Designing a minibinder against a TetR/AcrR family regulator

The binder covers a mostly helical surface near the C-terminus of its target, a TetR/AcrR family transcriptional regulator from Streptomycetaceae. All structures and binding effects described here come from computation, and none has been measured.

Target sequence: MNSRLSRPEIKPVSGRGGRPVTKPQSATRPGRAGTAGPRPRRTHGGRDRRAQILEAAAGVFIRDGFVRGSVDAIAAEANVAKQTLYNHFGDRETLVIKVVESAMDPLAAQFGTVVKETIAAHDCADLRAQFVDFGRRWVRLMLCDDTAALRWRILADAPLEESLRVALRGVDQEASIRAIAEQLALLDRAGRLSVPDAEDAARQLRALLIGEAQLQSVLGQVALDEEAIAAVAERGIGIFMRAYGR

Starting binder, 94 residues: GKLKKEWKKLKKEFKKHFKKRVKDNPQFKEAFDLFIDVLDKSVDYLEKNPEVGEKYKERFMSLMENIVKVLIENPNITPRDILVAAAMILSQFL

In silico complex, binder last:
């Protein structure tokens, strides 16, 4: 069931590129291009050529998808010769791996911080408020940061592009469920929640928060403001706590 | 479209079936309202988004029909069961 959503048809298509994609790429999705990615708001000190190429690659892959995005387009956008790109990365497959790492590695550390600062505080007086704060911060992390568009493109194109599947094998895609389940199990032992199956409850919590946020944001195509994020978290946590609370 | 028409039909039957329990049990009403709202939003999104293919809409319609049927046919449905059903629908968007 769950596996259906991320693969095939919801291409915001973006990845439809995968499929579709006779569409000349998101050539028609300029809105994403206008947001970010490799935009120079971040020009800082080092004009590190490697970083410049990675930023250009992210922009090209958001715009064109991983199936169609080319080394030629990336070199042009980075304003480097194609040989320079190959000198830094070796080949396209290695560049794809580094792009995936740049999108995914910071996410795990940031999520760990959110858990530690919210639902890992088991002796708090107001557990519901801690879970609402968790939900707000998790939704914000997943849908609203600068790399969210790139992460959604990676996930949408992975079924269609072997280099992405190889790159994703180095990513622990279930780490968030295990981290949440661990805290739910501790809260159950402490008598603060009643959770017979912590992993199932963690998956339900993910659906109530991230599934709902993705539905409202059209899978990352429409930004959610803080009021919308708060509403998703308040509703999802309210229902979760009624189902599992003591 | 076809998905919206099917949901309208199922929603009417679902509401009729659970009318008394919704009236009599506030926790059940809360979960029931979540389920209705989740499906209303899901169907609206899928019908209005030009990127969504017809094959995906057909699979979603089958899932929706099966979930609604299971909820109606089980006489011991609890509020937690309704929450789980809503979570199953929302998981389609993960």
């Amino acid at each position: 069931m769950n596996s259906r959503l991320s693969r095939p048809e919801i291409k915001p298509v973006s990845g439809r590129g995968g499929r579709p994609v006779t569409k000349p790429q998101s050539a028609t999705r300029p809105g994403r291009a206008g947001t970010a990615g490799p935009r120079p708001r971040r020009t800082h000190g080092g004009r590190d050529r490697r970083a410049q190429i990675l930023e250009a690659a992210a922009g090209v892959f958001i715009r064109d998808g991983f199936v169609r995005g080319s080394v030629d387009a990336i070199a042009a956008e980075a304003n480097v010769a194609k040989q320079t790109l190959y000198n830094h990365f070796g080949d396209r497959e290695t560049l794809v791996i580094k792009v995936v790492e740049s999108a995914m590695d910071p996410l795990a550390a940031q999520f760990g911080t959110v858990v530690k600062e919210t639902i890992a505080a088991h002796d708090c007086a107001d557990l519901r408020a801690q879970f609402v704060d968790f939900g707000r911060r998790w939704v914000r992390l997943m849908l609203c940061d600068d790399t969210a568009a790139l992460r959604w493109r990676i996930l949408a194109d992975a079924p269609l592009e072997e280099s992405l599947r190889v790159a994703l094998r180095g990513v622990d895609q279930e780490a968030s469920i295990r981290a949440i389940a661990e805290q739910l199990a501790l809260l159950d032992r402490a008598g603060r929640l009643s959770v017979p199956d912590a992993e199932d409850a963690a998956r339900q919590l993910r659906a109530l928060l991230i599934g709902e946020a993705q539905l409202q944001s059209v899978l990352g195509q429409v930004a959610l403001d803080e009021e919308a994020i708060a509403a998703v978290a308040e509703r999802g946590i309210g229902i979760f706590m009624r189902a599992y609370g003591r | 479209g076809k998905l919206k028409k099917e949901w309208k039909k199922l929603k009417k039957e679902f509401k009729k079936h659970f009318k008394k329990r919704v009236k009599d049990n506030p926790q059940f009403k809360e979960a029931f309202d979540l389920f209705i709202d989740v499906l209303d939003k899901s169907v609206d999104y899928l019908e209005k988004n030009p990127e969504v293919g017809e094959k995906y809409k057909e699979r979603f319609m089958s899932l929706m029909e099966n979930i609604v049927k299971v909820l109606i046919e089980n006489p011991n449905i609890t509020p937690r069961d309704i929450l789980v059903a809503a979570a199953m629908i929302l998981s389609q968007f993960l």

At the start, the binder's fourth helix lays Leu83, Ala87 and Leu90 along the target between Gln204 and Glu212, while its second helix faces the target's Arg235, Ile239 and Arg242. Each design is compared with the parent sequence, meaning the best one so far. Replacements are always in the binder and come in threes, so none can take sole credit or blame.

With Y45L, R59K and L94F, predicted binding rises sharply. In the second helix, position 45 trades Tyr against the target's Val218 for Leu against Leu219, a natural nonpolar pairing. Position 59, in the third helix, gives up a faint contact with target Glu9. At the binder's tip, Phe94 keeps the old contacts with Arg206, Ile210 and Gly211 and adds Ala207. The binder also shifts, so the gain may reflect its overall seating. This becomes the parent sequence.

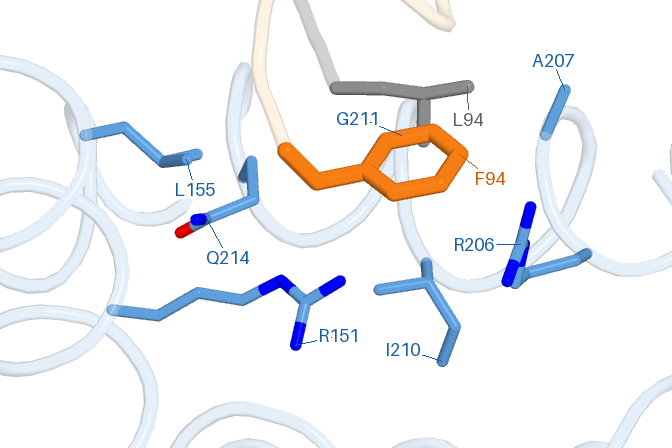
L94F is shown near Arg206, Ala207 and Ile210, with the old side chain gray, the new one orange and target residues blue. Each close-up shows one of several predicted models, with close polar atoms joined by dashes; some don't hold up in repeat predictions, and the text doesn't count them.

For this binder, E30W, V38H and F93W are predicted to hinder binding severely. No reliable bound arrangement emerges, so explanations must come from the parent's contacts. Trp30 cannot make the salt bridge that Glu30 forms with the target's Arg242. His38 brings polarity to a position grazing Glu212 and Leu215, and Trp93 may be too large where Phe lies against Leu215 and Leu219. The parent stays.

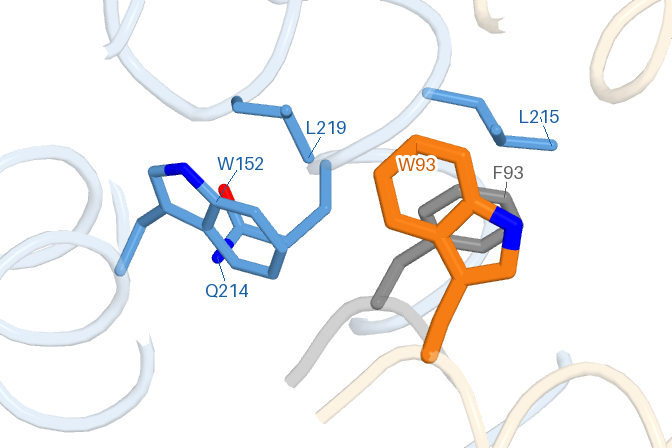
F93W is overlaid on the parent's pose beside target Gln214, Leu215 and Leu219.

For the design carrying L83F, L90M and F93L, modelled association is strongly disfavored, with no dependable placement. All three lie in the fourth helix. In the parent, Leu83 meets the target's Leu208, Leu90 covers Ala207, Leu208, Gly211 and Leu215, and Phe93 rests on Leu215 and Leu219. The replacements are all hydrophobic, which suggests that shape matters here too. They are dropped.

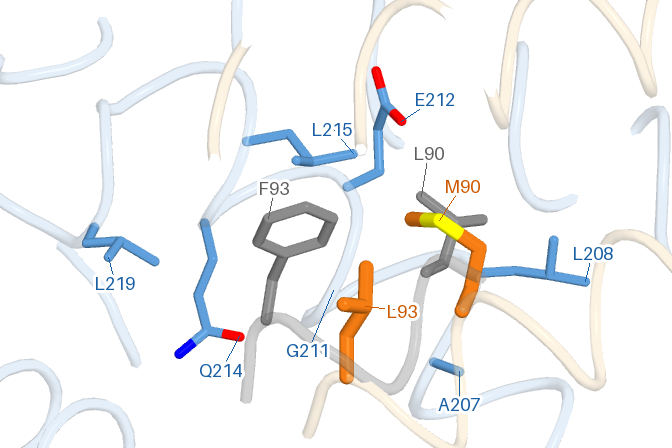
L90M and F93L appear with target Leu208, Gly211, Leu215 and Leu219.

L83M, A87S and L90V seem, in the model, to diminish affinity greatly, leaving the binder's position uncertain. Met83 is more flexible than the Leu against target Leu208, and Ser87 adds a hydroxyl where Ala meets Gln204. Val90 is shorter than Leu and less comfortable in a helix, so it may cover Gly211 poorly. The parent is kept.

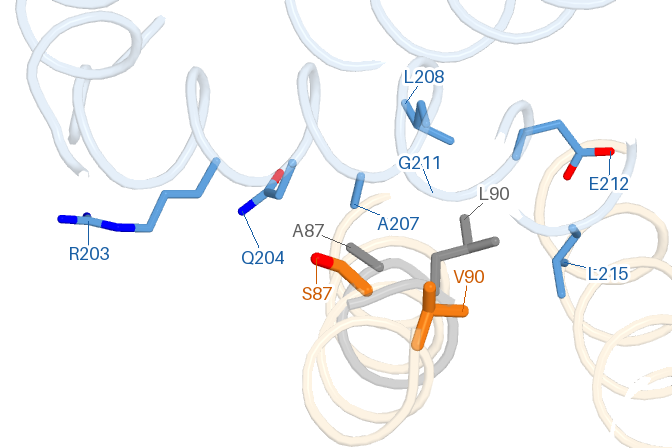
L90V and A87S are superimposed on the parent's pose near target Gln204, Leu208 and Gly211.

With L34F, V52L and P79L, computed binding rises. Phe34, in the second helix, retains the target's Leu208 and Ile239 and also reaches Arg235. Loop residue 52, previously without a steady contact, now brushes Leu160 and Leu219. In the fourth helix, Leu79 meets Arg242 and Ala243, where Pro had no lasting partner. As the binder shifts, its Leu83 gains Phe240, Ala243 and Tyr244, though its Phe93 leaves Leu219. Broader nonpolar coverage plausibly explains the gain, and this is the new parent sequence.

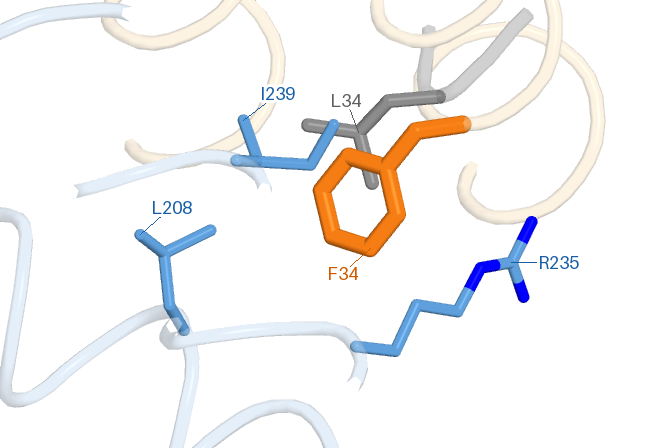
L34F is shown among target Leu208, Arg235 and Ile239.

A31G, L52I and L90K are expected to hinder binding badly, and no convincing complex forms. Gly31 may loosen the second helix where Ala skims the target's Ile239, while Ile52 reshapes a marginal loop contact. Lys90 would bring a charge onto the nonpolar patch around Ala207 and Leu208, probably at a high cost in shedding water. The parent is unchanged.

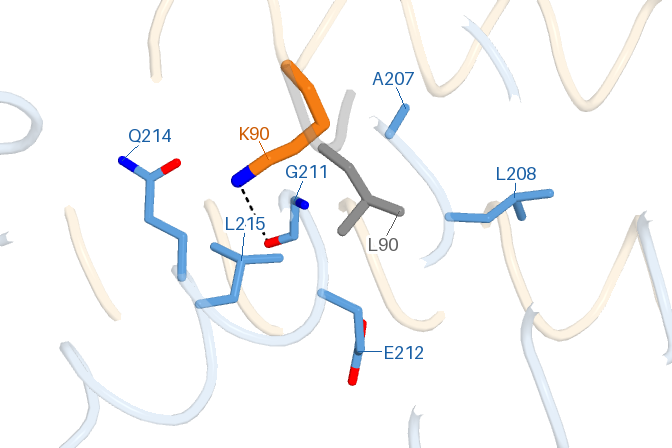
L90K appears beside target Ala207, Leu208, Gly211 and Glu212.

For the design carrying K41W, R80K and F94L, predicted association is favored over the parent. Lys41, in the second helix, formed a salt bridge with the target's Glu212 but sat near the like-charged Arg235. Trp41 lies against both, plus Arg7 and Leu215, so a broad ring may suit this mixed surface better than a charge. Lys80 stays on Ala243 and Tyr244 without Arg's hydrogen bonds to the backbone of Ser194 and Ala243. Position 94 returns to Leu, exchanging Leu155 for Ile210. The binder moves again, and its Asp37 loses both a salt bridge with Arg235 and an unfavorable approach to Glu212. This becomes the parent sequence.

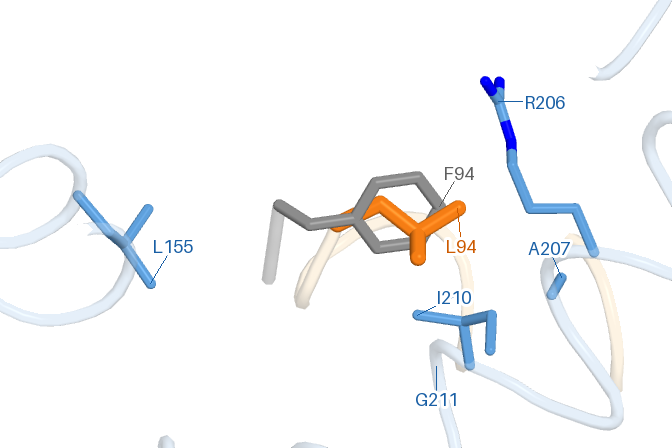
F94L is shown with target Leu155, Arg206, Ala207 and Ile210.

E30D, W41M and A87V seem to diminish modelled affinity. Asp30 preserves the salt bridge with the target's Arg242 but loses Glu's packing against it and Ile239. Met41 keeps Glu212 and Leu215 but no longer spans to Arg7 and Arg235. Val87 adds Ala207 and Leu208 to its Gln204 contact, and binder Asp37 regains its salt bridge, yet the lost coverage apparently outweighs these additions. The parent stands.

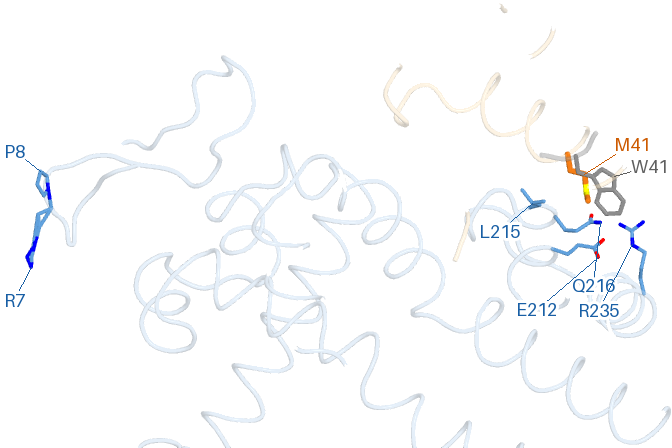
W41M appears among target Arg7, Glu212, Leu215 and Arg235.

With Q27W, D37L and S91L, predicted binding drops steeply, and the binder finds no trustworthy position. In the parent's second helix, Gln27 rests on the target's Arg242 and Asp37 grazes Arg7; in the fourth, Ser91 skims Ala207. Larger or greasier side chains might crowd these sites, but such light contacts do not explain so large a loss. The design is set aside.

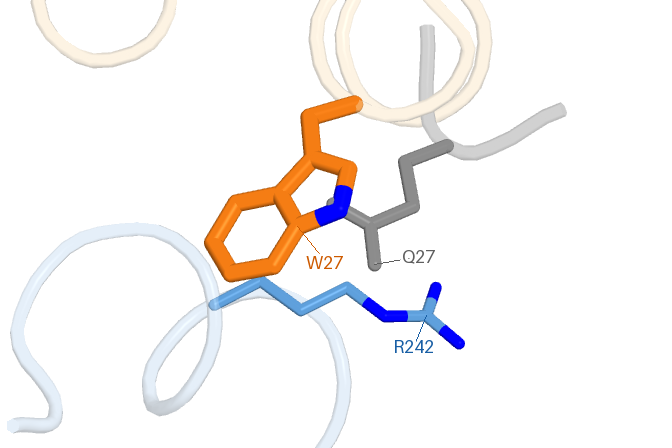
Q27W is shown next to target Arg242.

N49E, L79Y and L90F are computed to hinder binding greatly, with no reliable complex. Glu49 adds charge to a loop that just reaches the target's Leu219 and Gln221. Tyr79 puts a large ring where Leu meets Arg242 and Ala243. Phe90 may be too bulky for Leu's place over Gly211, where the lack of a target side chain lets the helices approach closely. The parent remains.

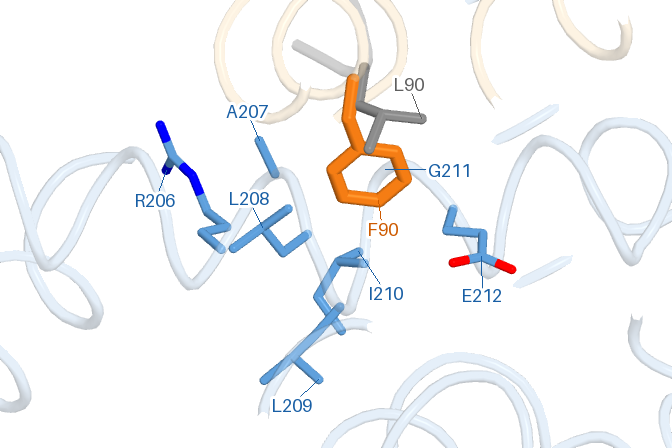
L90F is laid onto the parent's pose near target Ala207, Leu208 and Gly211.

For the design carrying E30W, D37E and L90H, association is heavily disfavored in the prediction, and placement is again uncertain. Trp30 forfeits the salt bridge to the target's Arg242, and Glu37 lengthens a side chain that only brushed Arg7. His90 substitutes a polar ring for Leu's fit against Ala207 and Leu208. None is carried forward.

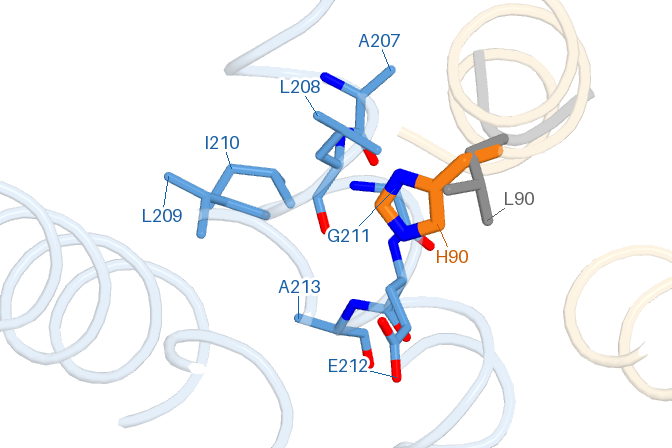
L90H is overlaid on the parent's pose beside target Leu208, Gly211 and Glu212.

Q27S, L52D and K80Y seem to diminish computed affinity drastically, giving no credible arrangement. Ser27 may be too short to reach the target's Arg242. Asp52 puts a charge where Leu now packs against Leu219, and Tyr80 replaces a flexible, positive side chain with a rigid ring beside Ala243 and Tyr244. The parent is retained.

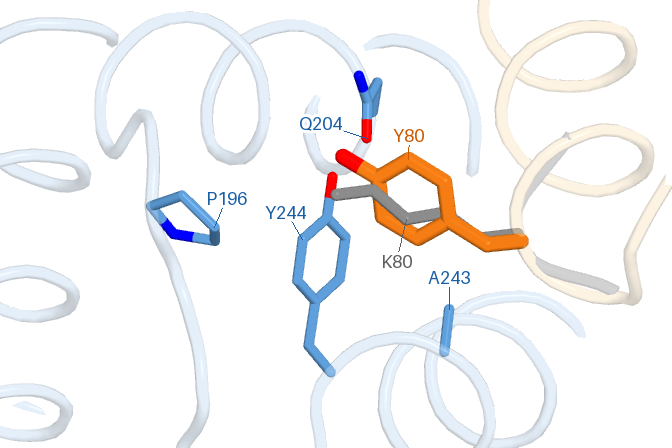
K80Y is superimposed on the parent's pose near target Pro196, Ala243 and Tyr244.

With D37G, L83I and S91F, modelled binding falls a long way, and no dependable complex appears. The parent's Leu83 nestles among the target's Gln204, Leu208, Ile239 and Phe240, and Ile, branching nearer the backbone, may fit less well. Gly37 could destabilize the second helix, while Phe91 adds bulk beside Ala207. The parent continues.

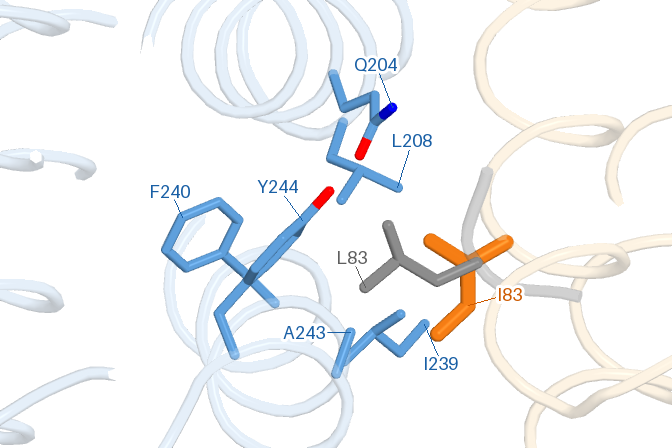
L83I appears among target Gln204, Leu208, Ile239 and Phe240.

W41Y, L90Y and L94V are predicted to hinder binding severely, leaving the binder without a settled position. Tyr41 offers a smaller ring than the Trp spanning the target's Arg7 and Arg235. Tyr90 may crowd the approach to Gly211, and Val94 has less reach than Leu toward Arg206 and Ile210. These replacements are discarded.

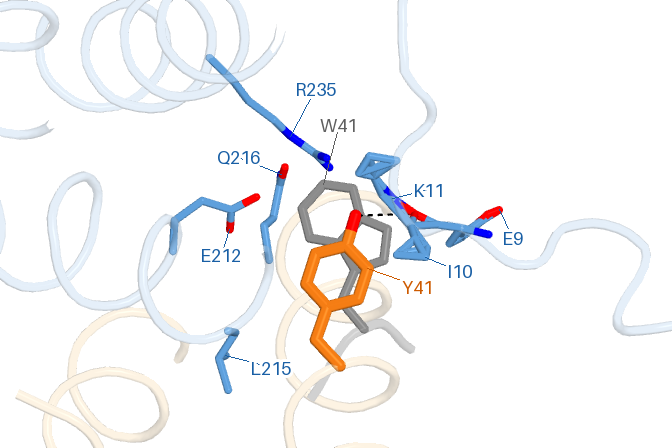
W41Y is shown with target Glu212, Leu215 and Arg235.

For the design carrying Q27I, D33E and L79F, predicted association is disfavored relative to the parent. Ile27 keeps the contact with the target's Arg242, and Glu33 newly grazes Arg235. Phe79 retains Arg242 but trades Ala243 for Ile239. Elsewhere in the binder, Asp37 recovers its salt bridge with Arg235, while Trp41 loses that residue and Lys80 loses Ala243. The lost packing may be the cost, and the parent holds.

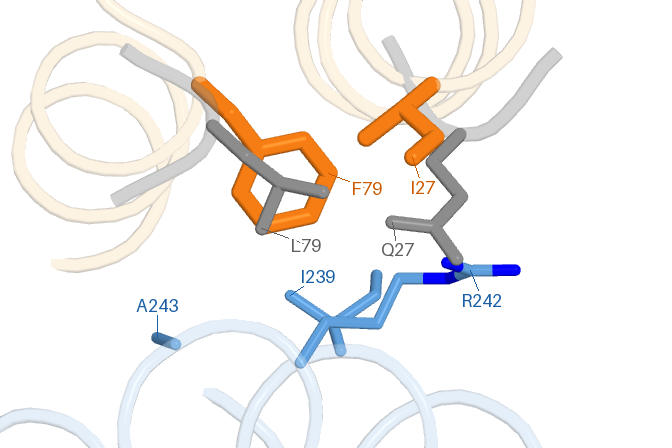
L79F and Q27I appear beside target Ile239, Arg242 and Ala243.

The best design overall carries L34F, K41W, Y45L, V52L, R59K, P79L and R80K, with position 94 back at its original Leu. Its predicted binding is far better than the start's, and its interface is modelled with confidence.

Final sequence: GKLKKEWKKLKKEFKKHFKKRVKDNPQFKEAFDFFIDVLDWSVDLLEKNPELGEKYKEKFMSLMENIVKVLIENPNITLKDILVAAAMILSQFL

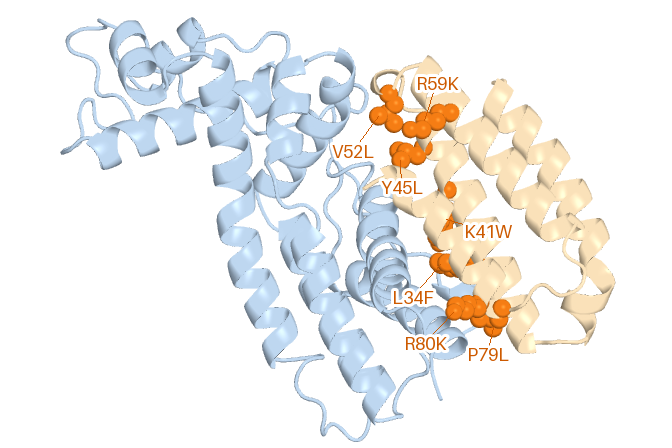
The final complex shows the target in pale blue and the binder in pale orange, with side chains that differ from the start as orange spheres.

On this target, the predictions favor closely fitted nonpolar side chains along the binder's fourth helix and tip: Leu79 at the target's Ala243, Leu83 between Leu208 and Phe240, small Ala87 at Gln204, Leu90 over Gly211, Phe93 on Leu215, and Leu or Phe at 94. From the second helix and following loop, they favor Phe34 against Ile239, a broad Trp41 across Glu212 and Arg235, and Leu45 and Leu52 at Leu219. Glu30 supplies a salt bridge to Arg242, and Lys or Arg suits position 80.

The predictions argue against replacing Leu83 or Leu90, even with other hydrophobic residues, since every such design fares far worse, though always alongside other changes. They also discourage Trp at 30, rings at 79, bulk at 91 and smaller side chains at 41, and give little reason to pursue a salt bridge to Arg235 at the expense of packing.